The target is a PDZ domain-containing protein from Desulfobulbaceae, and the binder is a nanobody numbered straight along its chain.

Target sequence: MGLALQELTSELAKQFGYDKGQGILITQITPNSPADSVGIQAGQLIEEVNRVRVHSVADLKKAVKKGKNPNQLLLRIRAGEYSKYVVLRIEK

Starting nanobody, the first template: QVQLQESGGGLVQAGGSLRLSCAASGNLFGIQIMGWYRQAPGKERELVASIGSDGDTNYADSVKGRFTISRDNAKNTVYLQMNSLKPEDTAVYYCAAGPLDILSLNEGRLNNPPYWGQGTQVTVSS

Folding the sequences together gives this model.
Amino acid sequence: MGLALQELTSELAKQFGYDKGQGILITQITPNSPADSVGIQAGQLIEEVNRVRVHSVADLKKAVKKGKNPNQLLLRIRAGEYSKYVVLRIEK
Amino acid sequence: QVQLQESGGGLVQAGGSLRLSCAASGNLFGIQIMGWYRQAPGKERELVASIGSDGDTNYADSVKGRFTISRDNAKNTVYLQMNSLKPEDTAVYYCAAGPLDILSLNEGRLNNPPYWGQGTQVTVSS
């Protein structure tokens, strides 16, 4: 398991200092996983997947399908006040 | 941590119905998928049905149209309504729960779920 995620409810957005609907909350990162190696941390948000803005798990599922390369995801990650793009490699 | 308590198993005649329940308690932060596995004697444990917090469901082909999974988010409880039961449905049914991993999104699967119930026996007589 590499990168666990959860819907950003209004309660969680307030708790973590985010806006309602801002993205998908990252809840857990497996040590030594691809997500760990690119510096993703629990408490950060996924804002985009494959250049598609995501506000729900349903949005995220659709956005994953739009990628040209099924073995990787382009993620926009909100870390504190700033966002960054990272590439997450998917192993088969 | 997380405790899962199944109920509703038992003995039923073929063609009958049972409803399984699984109540989750403890620290449920990050728990996004709940579901049911089953294991028949001499067989590997297999996914029967799963449901995400968003209501998205997944079913094994062998139970589609006969079983319905649902959840009550306020009670942290999932239900498996099992209709038109067959002798081959006989197994120990396990509730399982875990996070939604980005690598498994499109399958709706509980890949290596960290939390399991003790199991409840379902026996379908012919």

Every structure and every effect on binding described here is computed from models, not measured, so read each one as a prediction.

Problem: Phe29, in the nanobody's first binding loop (CDR1), packs against the target's Leu12, Phe16, Leu25 and Thr27. The edit is p.Phe29Met. Is it predicted to undermine what the template already does well against the target?

Solution: Yes, the prediction is that it undermines it, and the template stays as it is. Met29 still rests on Leu12 and Phe16 but no longer on Leu25 or Thr27. A flexible, unbranched side chain probably fills this greasy site less well than an aromatic ring.

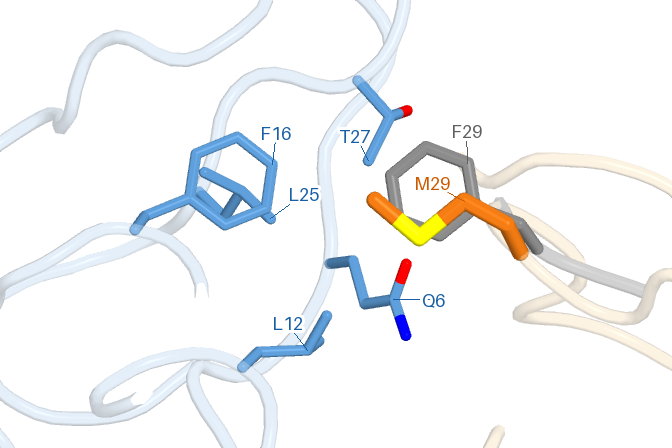
The edit p.Phe29Met, with the old side chain in gray, the new one in orange and the target's Leu12, Phe16, Leu25 and Thr27 among the residues in blue. Only one of the repeated predictions is pictured each time, with dashes for its possible hydrogen bonds; only those that persist from model to model count as bonds in the text.

Problem: Ile102, in the third binding loop (CDR3), pairs backbone to backbone with the target's Leu3 and packs on Leu3, Leu5 and Leu73. The edit is p.Ile102Trp. Indicate whether it is predicted to raise, lower or preserve binding.

Solution: It is predicted to lower it, by a large margin, so the template is unchanged. The model finds no reliable placement for Trp102. Tryptophan is greasy too, but it is much larger than isoleucine, and its bulk may be too much for this spot.

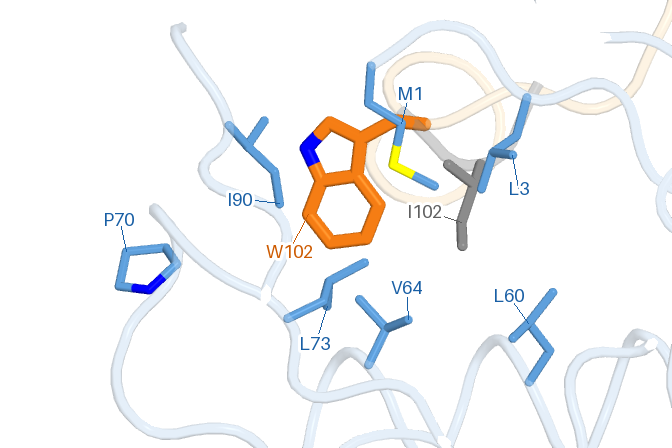
The edit p.Ile102Trp near the target's Leu3, Leu60, Val64 and Leu73.

Problem: Leu105, also in CDR3, packs on the target's Leu60 and Lys61. The edit is p.Leu105Asp. Would ordering it be expected to give a better binder than the template?

Solution: No, a worse binder is expected, and the template is kept. Asp105 has no dependable position in the model. A charge beside Lys61 might look attractive, but it probably does not repay the loss of a greasy side chain next to Leu60.

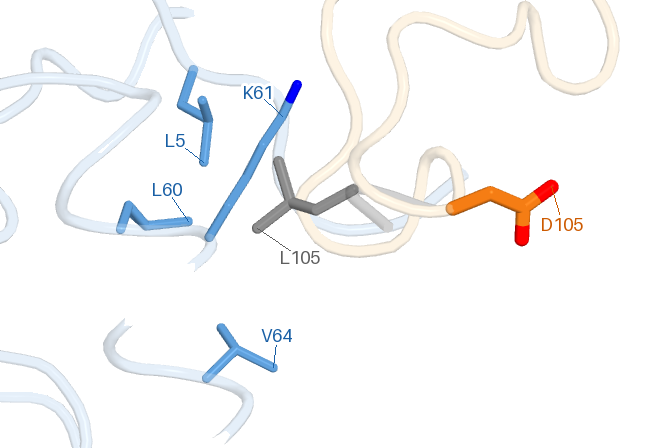
The edit p.Leu105Asp, laid onto the earlier design's pose, beside the target's Leu60, Lys61 and Val64.

Problem: Gly30, in CDR1, uses its backbone to hydrogen-bond with the target's Gln6. The edit is p.Gly30Ser. Is the variant predicted to be a stronger binder than the template?

Solution: No, it is predicted to be far weaker, and the template stands. Ser30 is not placed with any confidence. Glycine has no side chain, so even a small addition may disturb a backbone that needs to lie close to the target.

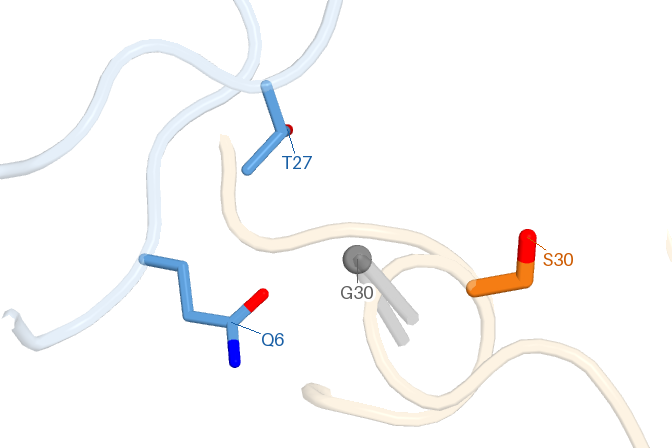
The edit p.Gly30Ser, laid onto the earlier design's pose, near the target's Gln6 and Thr27.

Problem: The template still has Phe29 in CDR1, against the target's Leu12, Phe16, Leu25 and Thr27. The edit is p.Phe29Thr. Is it predicted to undermine what the template does well?

Solution: Yes, it is predicted to undermine it badly, and the edit is dropped. The model cannot settle where Thr29 goes. Threonine is small and partly polar, so it likely leaves much of the greasy site uncovered.

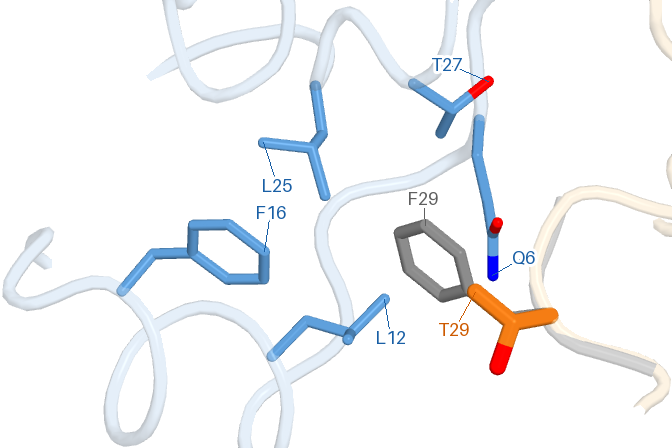
The edit p.Phe29Thr, laid onto the earlier design's pose, near the target's Leu12, Phe16, Leu25 and Thr27.

Problem: At the same CDR1 position, where Phe29 covers the target's Leu12, Phe16, Leu25 and Thr27, the edit is p.Phe29His. Indicate whether it is predicted to raise, lower or preserve binding.

Solution: It is predicted to lower it greatly, so the template does not change. No trustworthy pose emerges for His29. Histidine is aromatic, but its ring is smaller and more polar than phenylalanine's, which probably suits these greasy neighbors poorly.

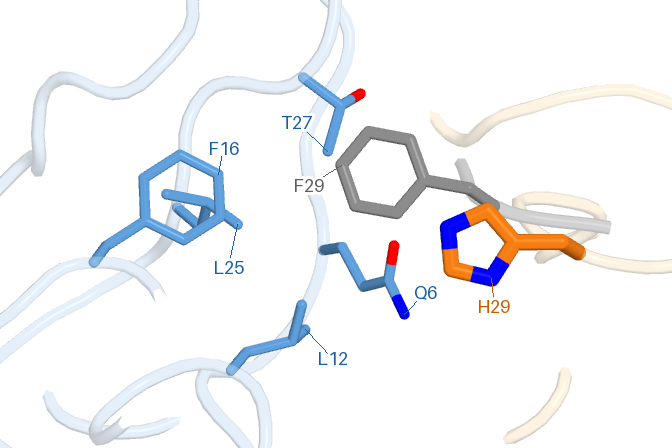
The edit p.Phe29His near the target's Leu12, Phe16, Leu25 and Thr27.

Problem: Two edits come together. Asp56, in the second binding loop (CDR2), forms a salt bridge with the target's Lys61, and Ile102 in CDR3 pairs with Leu3 while packing on Leu3, Leu5 and Leu73. The edits are p.Asp56Glu and p.Ile102Val. Would ordering the pair be expected to give a better binder?

Solution: No, a much worse binder is expected, and neither edit is kept. Neither new residue has a confident position. Both changes are mild, one keeping the charge and the other the greasy character, so the size of the predicted loss is hard to explain, and the pair does not show which edit matters.

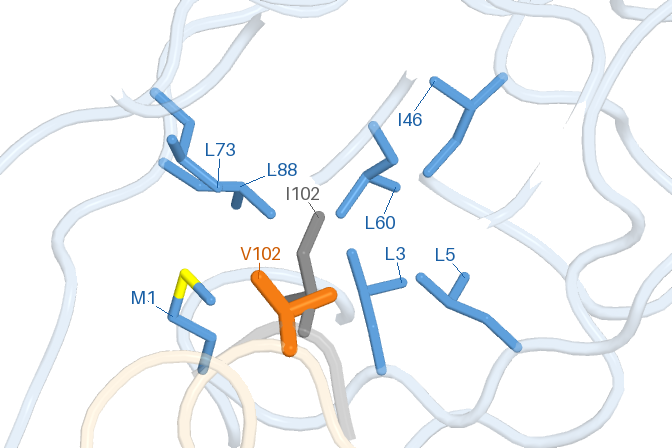
The edit p.Ile102Val near the target's Leu3, Leu5, Leu73 and Leu88.

Problem: Two CDR1 residues change at once. Phe29 packs on the target's Leu12, Phe16, Leu25 and Thr27, and Gln32 packs on Gln6. The edits are p.Phe29Ser and p.Gln32Ser. Is the variant predicted to be a stronger binder than the template?

Solution: No, it is predicted to be far weaker, and the template remains. Both serines lack a reliable pose. Losing the large ring at position 29 is a likely contributor, but this design alone cannot separate the two edits.

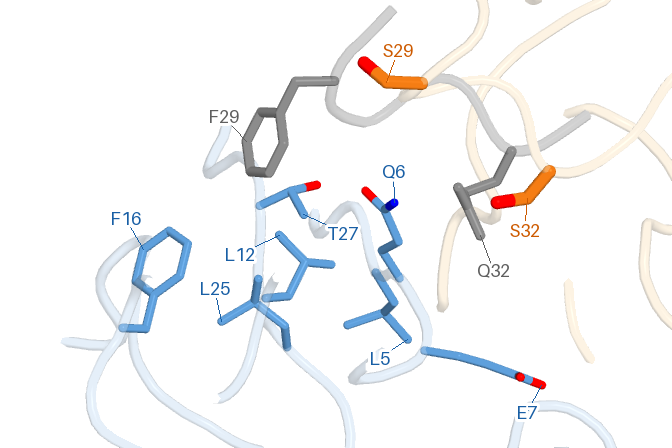
The edits p.Phe29Ser and p.Gln32Ser near the target's Gln6, Leu12, Phe16 and Leu25.

Problem: Now Gln32 stays, and only Phe29, with its contacts to the target's Leu12, Phe16, Leu25 and Thr27, is altered. The edit is p.Phe29Ser. Is it predicted to undermine what the template does well?

Solution: Yes, it is predicted to undermine it severely, and the template holds. Ser29 has no settled position. The edit is enough by itself for a large predicted loss, probably because serine is too small and polar to replace the ring.

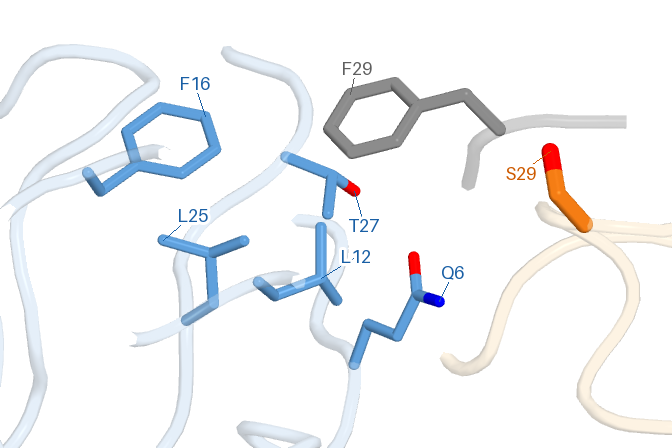
The edit p.Phe29Ser near the target's Leu12, Phe16, Leu25 and Thr27.

Problem: Leu100, in CDR3, pairs backbone to backbone with the target's Leu5 and also packs on it. The edit is p.Leu100Lys. Indicate whether it is predicted to raise, lower or preserve binding.

Solution: It is predicted to lower it by a wide margin, so the edit is not carried forward. The model gives Lys100 no firm placement. A positive charge is probably a poor substitute for a greasy side chain against Leu5.

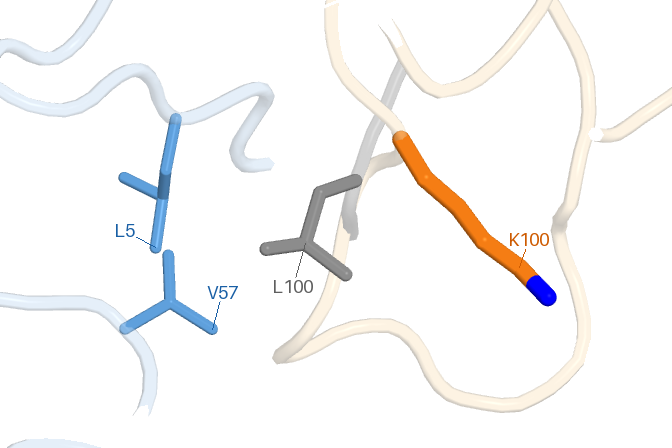
The edit p.Leu100Lys near the target's Leu5 and Val57.

Problem: Two edits join the template together. Gln32 in CDR1 packs on the target's Gln6, and Leu105 in CDR3 packs on Leu60 and Lys61. The edits are p.Gln32Asp and p.Leu105Ile. Would ordering the pair be expected to give a better binder?

Solution: Yes, a better binder is expected, and the template now carries both edits. Ile105 keeps Leu60 and Lys61 and adds Val64, while Asp32 makes only slight contact with Leu5. The extra greasy contact may help, but the gain belongs to the pair, since neither edit is tested alone.

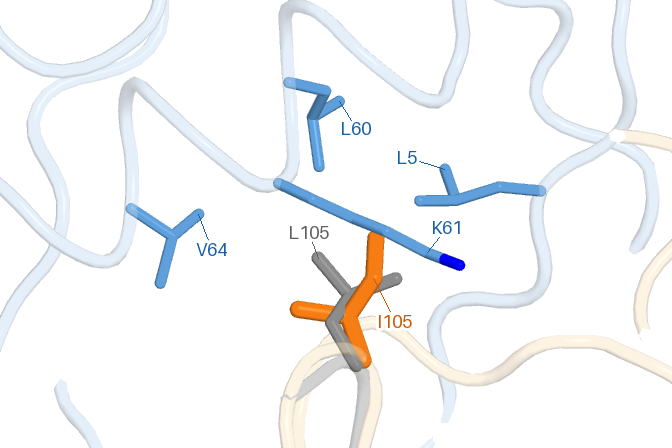
The edit p.Leu105Ile near the target's Leu60, Lys61 and Val64.

Problem: In the updated template, Gly30 in CDR1 still hydrogen-bonds through its backbone to the target's Gln6. The edit is p.Gly30Tyr. Is the variant predicted to be a stronger binder than the template?

Solution: No, it is predicted to be far weaker, and the template is retained. Tyr30 cannot be placed with confidence. A bulky side chain probably does not fit where glycine has none.

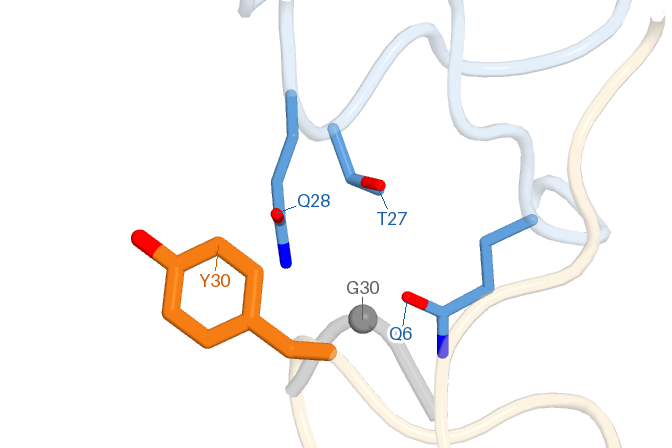
The edit p.Gly30Tyr near the target's Gln6, Thr27 and Gln28.

Problem: Leu100 in CDR3 pairs backbone to backbone with the target's Leu5. The edit is p.Leu100Pro. Is it predicted to undermine what the template does well?

Solution: Yes, it is predicted to undermine it heavily, and the edit is set aside. Pro100 has no dependable pose. Proline is rigid and has no backbone N–H, so it may be ill suited to a position that relies on backbone pairing.

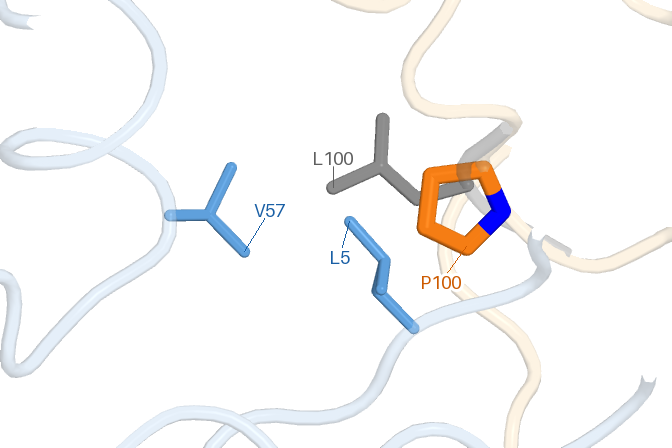
The edit p.Leu100Pro near the target's Leu5 and Val57.

Problem: Phe29 in CDR1 again packs on the target's Leu12, Phe16, Leu25 and Thr27. The edit is p.Phe29Tyr. Indicate whether it is predicted to raise, lower or preserve binding.

Solution: It is predicted to raise it, and Tyr29 enters the template. The ring keeps all four contacts, and its side chain now hydrogen-bonds to the backbone of Thr27. Elsewhere, the binder's Leu28 gains a backbone hydrogen bond to Gln6, and Leu100 now packs on Lys61. Tyrosine probably does well by keeping the ring and adding one polar group.

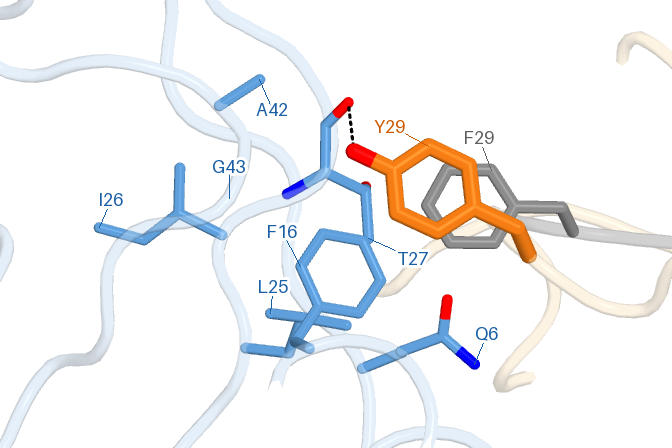
The edit p.Phe29Tyr near the target's Phe16, Leu25, Ile26 and Thr27.

Problem: Two edits arrive together. Ile31 in CDR1 hydrogen-bonds through its backbone to the target's Gln6, and Ile105 in CDR3 packs on Leu60, Lys61 and Val64. The edits are p.Ile31Gly and p.Ile105Ala. Would ordering the pair be expected to give a better binder?

Solution: No, a much worse binder is expected, and the template keeps both isoleucines. Neither replacement is confidently placed. Alanine offers less greasy surface and glycine makes the loop more flexible, so either could contribute, and the pair leaves their shares unknown.

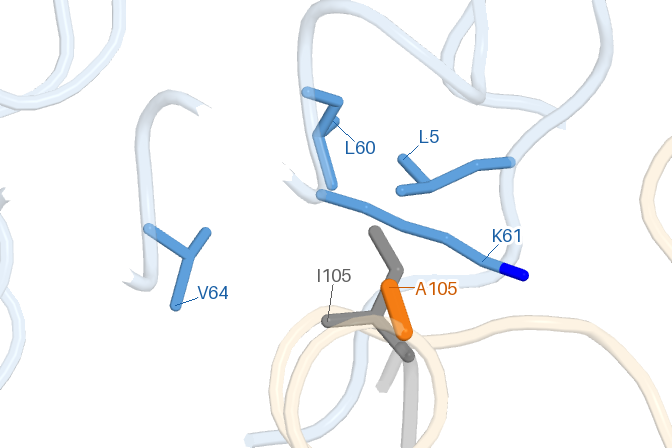
The edit p.Ile105Ala near the target's Leu60, Lys61 and Val64.

Problem: Both CDR2 aspartates change. Asp54 packs on the target's Ala58 and forms a salt bridge with Lys61, and Asp56 forms another with the same lysine. The edits are p.Asp54Ser and p.Asp56Gly. Is the variant predicted to be a stronger binder than the template?

Solution: No, it is predicted to be far weaker, and both aspartates stay. The new residues have no reliable pose. Removing both negative charges facing Lys61 is the likely reason, though the design does not say which aspartate counts for more.

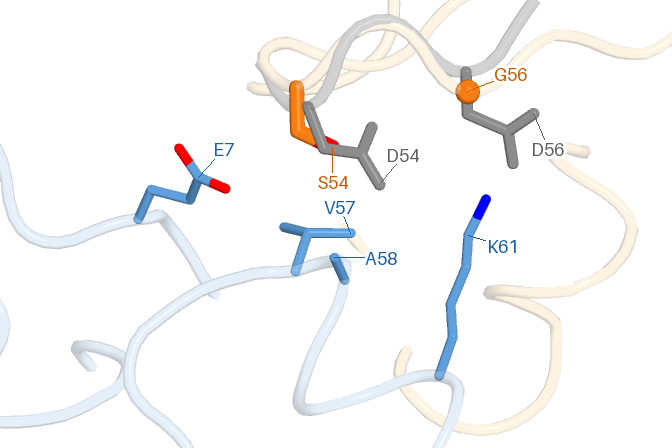
The edits p.Asp54Ser and p.Asp56Gly near the target's Val57, Ala58 and Lys61.

Problem: Ser53 in CDR2 only grazes the target's Glu7 and Val57, while Ile102 in CDR3 pairs with Leu3 and packs on Leu3, Leu5, Leu73 and Leu88. The edits are p.Ser53Arg and p.Ile102Phe. Is the pair predicted to undermine what the template does well?

Solution: Yes, it is predicted to undermine it profoundly, and the template is untouched. Phe102 does pack on Met1, Leu3, Leu5, Ile46, Leu60, Val64 and Leu73, but its pairing with Leu3 is gone, and Arg53 finds no lasting contact. Hydrogen bonds from Leu28, Tyr29 and Ile31 in CDR1 also disappear. The larger ring may shift the binder, though the paired edits leave that open.

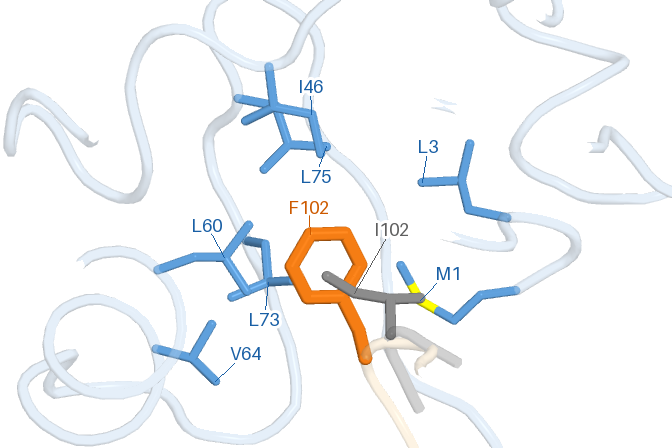
The edit p.Ile102Phe near the target's Leu3, Ile46, Leu60, Val64 and Leu73.

Problem: Asn106, in CDR3, lightly touches the target's Val64 and Lys65. The edit is p.Asn106Asp. Indicate whether it is predicted to raise, lower or preserve binding.

Solution: It is predicted to raise it, and the edit joins the template. Yet Asp106 makes no lasting contact of its own, and the one gain is elsewhere, where the binder's Asp54 now packs on Val57. The contacts do not really explain the result; a negative charge in the neighborhood of Lys65 may help.

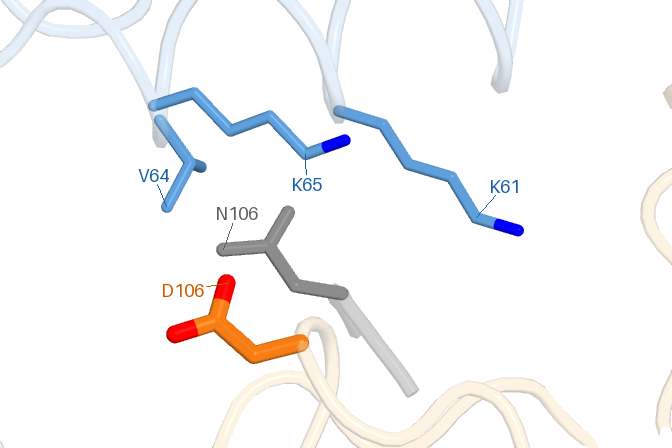
The edit p.Asn106Asp near the target's Lys61, Val64 and Lys65.

The best design overall is this last template, which combines p.Phe29Tyr, p.Gln32Asp, p.Leu105Ile and p.Asn106Asp and is predicted to bind far better than the starting nanobody: QVQLQESGGGLVQAGGSLRLSCAASGNLYGIDIMGWYRQAPGKERELVASIGSDGDTNYADSVKGRFTISRDNAKNTVYLQMNSLKPEDTAVYYCAAGPLDILSIDEGRLNNPPYWGQGTQVTVSS

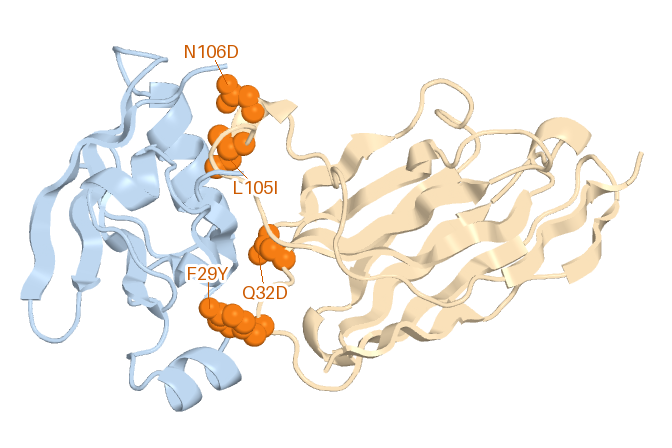
The whole final complex, with the target in pale blue, the binder in pale orange and the side chains that differ from the start as orange spheres.

Problem: What does this target want from a binder, as far as the predictions show?

Solution: They favor a large aromatic side chain at position 29, over the target's Leu12, Phe16, Leu25 and Thr27. Tyrosine is preferred to phenylalanine, methionine is worse, and serine, threonine and histidine are much worse. Position 30 is best left as glycine, since both serine and tyrosine are predicted to cost a great deal.

In CDR3, the predictions favor leucine at position 100, beside the target's Leu5, over lysine or proline. They favor isoleucine at 102, against Leu3, Leu5 and Leu73. Tryptophan there fares badly by itself, while valine and phenylalanine are tested only alongside other edits. Position 105, facing Leu60, Lys61 and Val64, suits a mid-sized greasy side chain and not aspartate. Isoleucine looks good there, but it arrives together with Asp32, whose own value is uncertain because it sits close to the target's Glu7, which is also negative.

Negative charge facing Lys61 looks worth keeping at positions 54 and 56, though no design tests either one alone. Aspartate at 106 is also favored, for reasons the contacts leave unclear. What to avoid, then, is small or polar replacements at 29, any side chain at 30, and charge where CDR3 meets the target's greasy surface.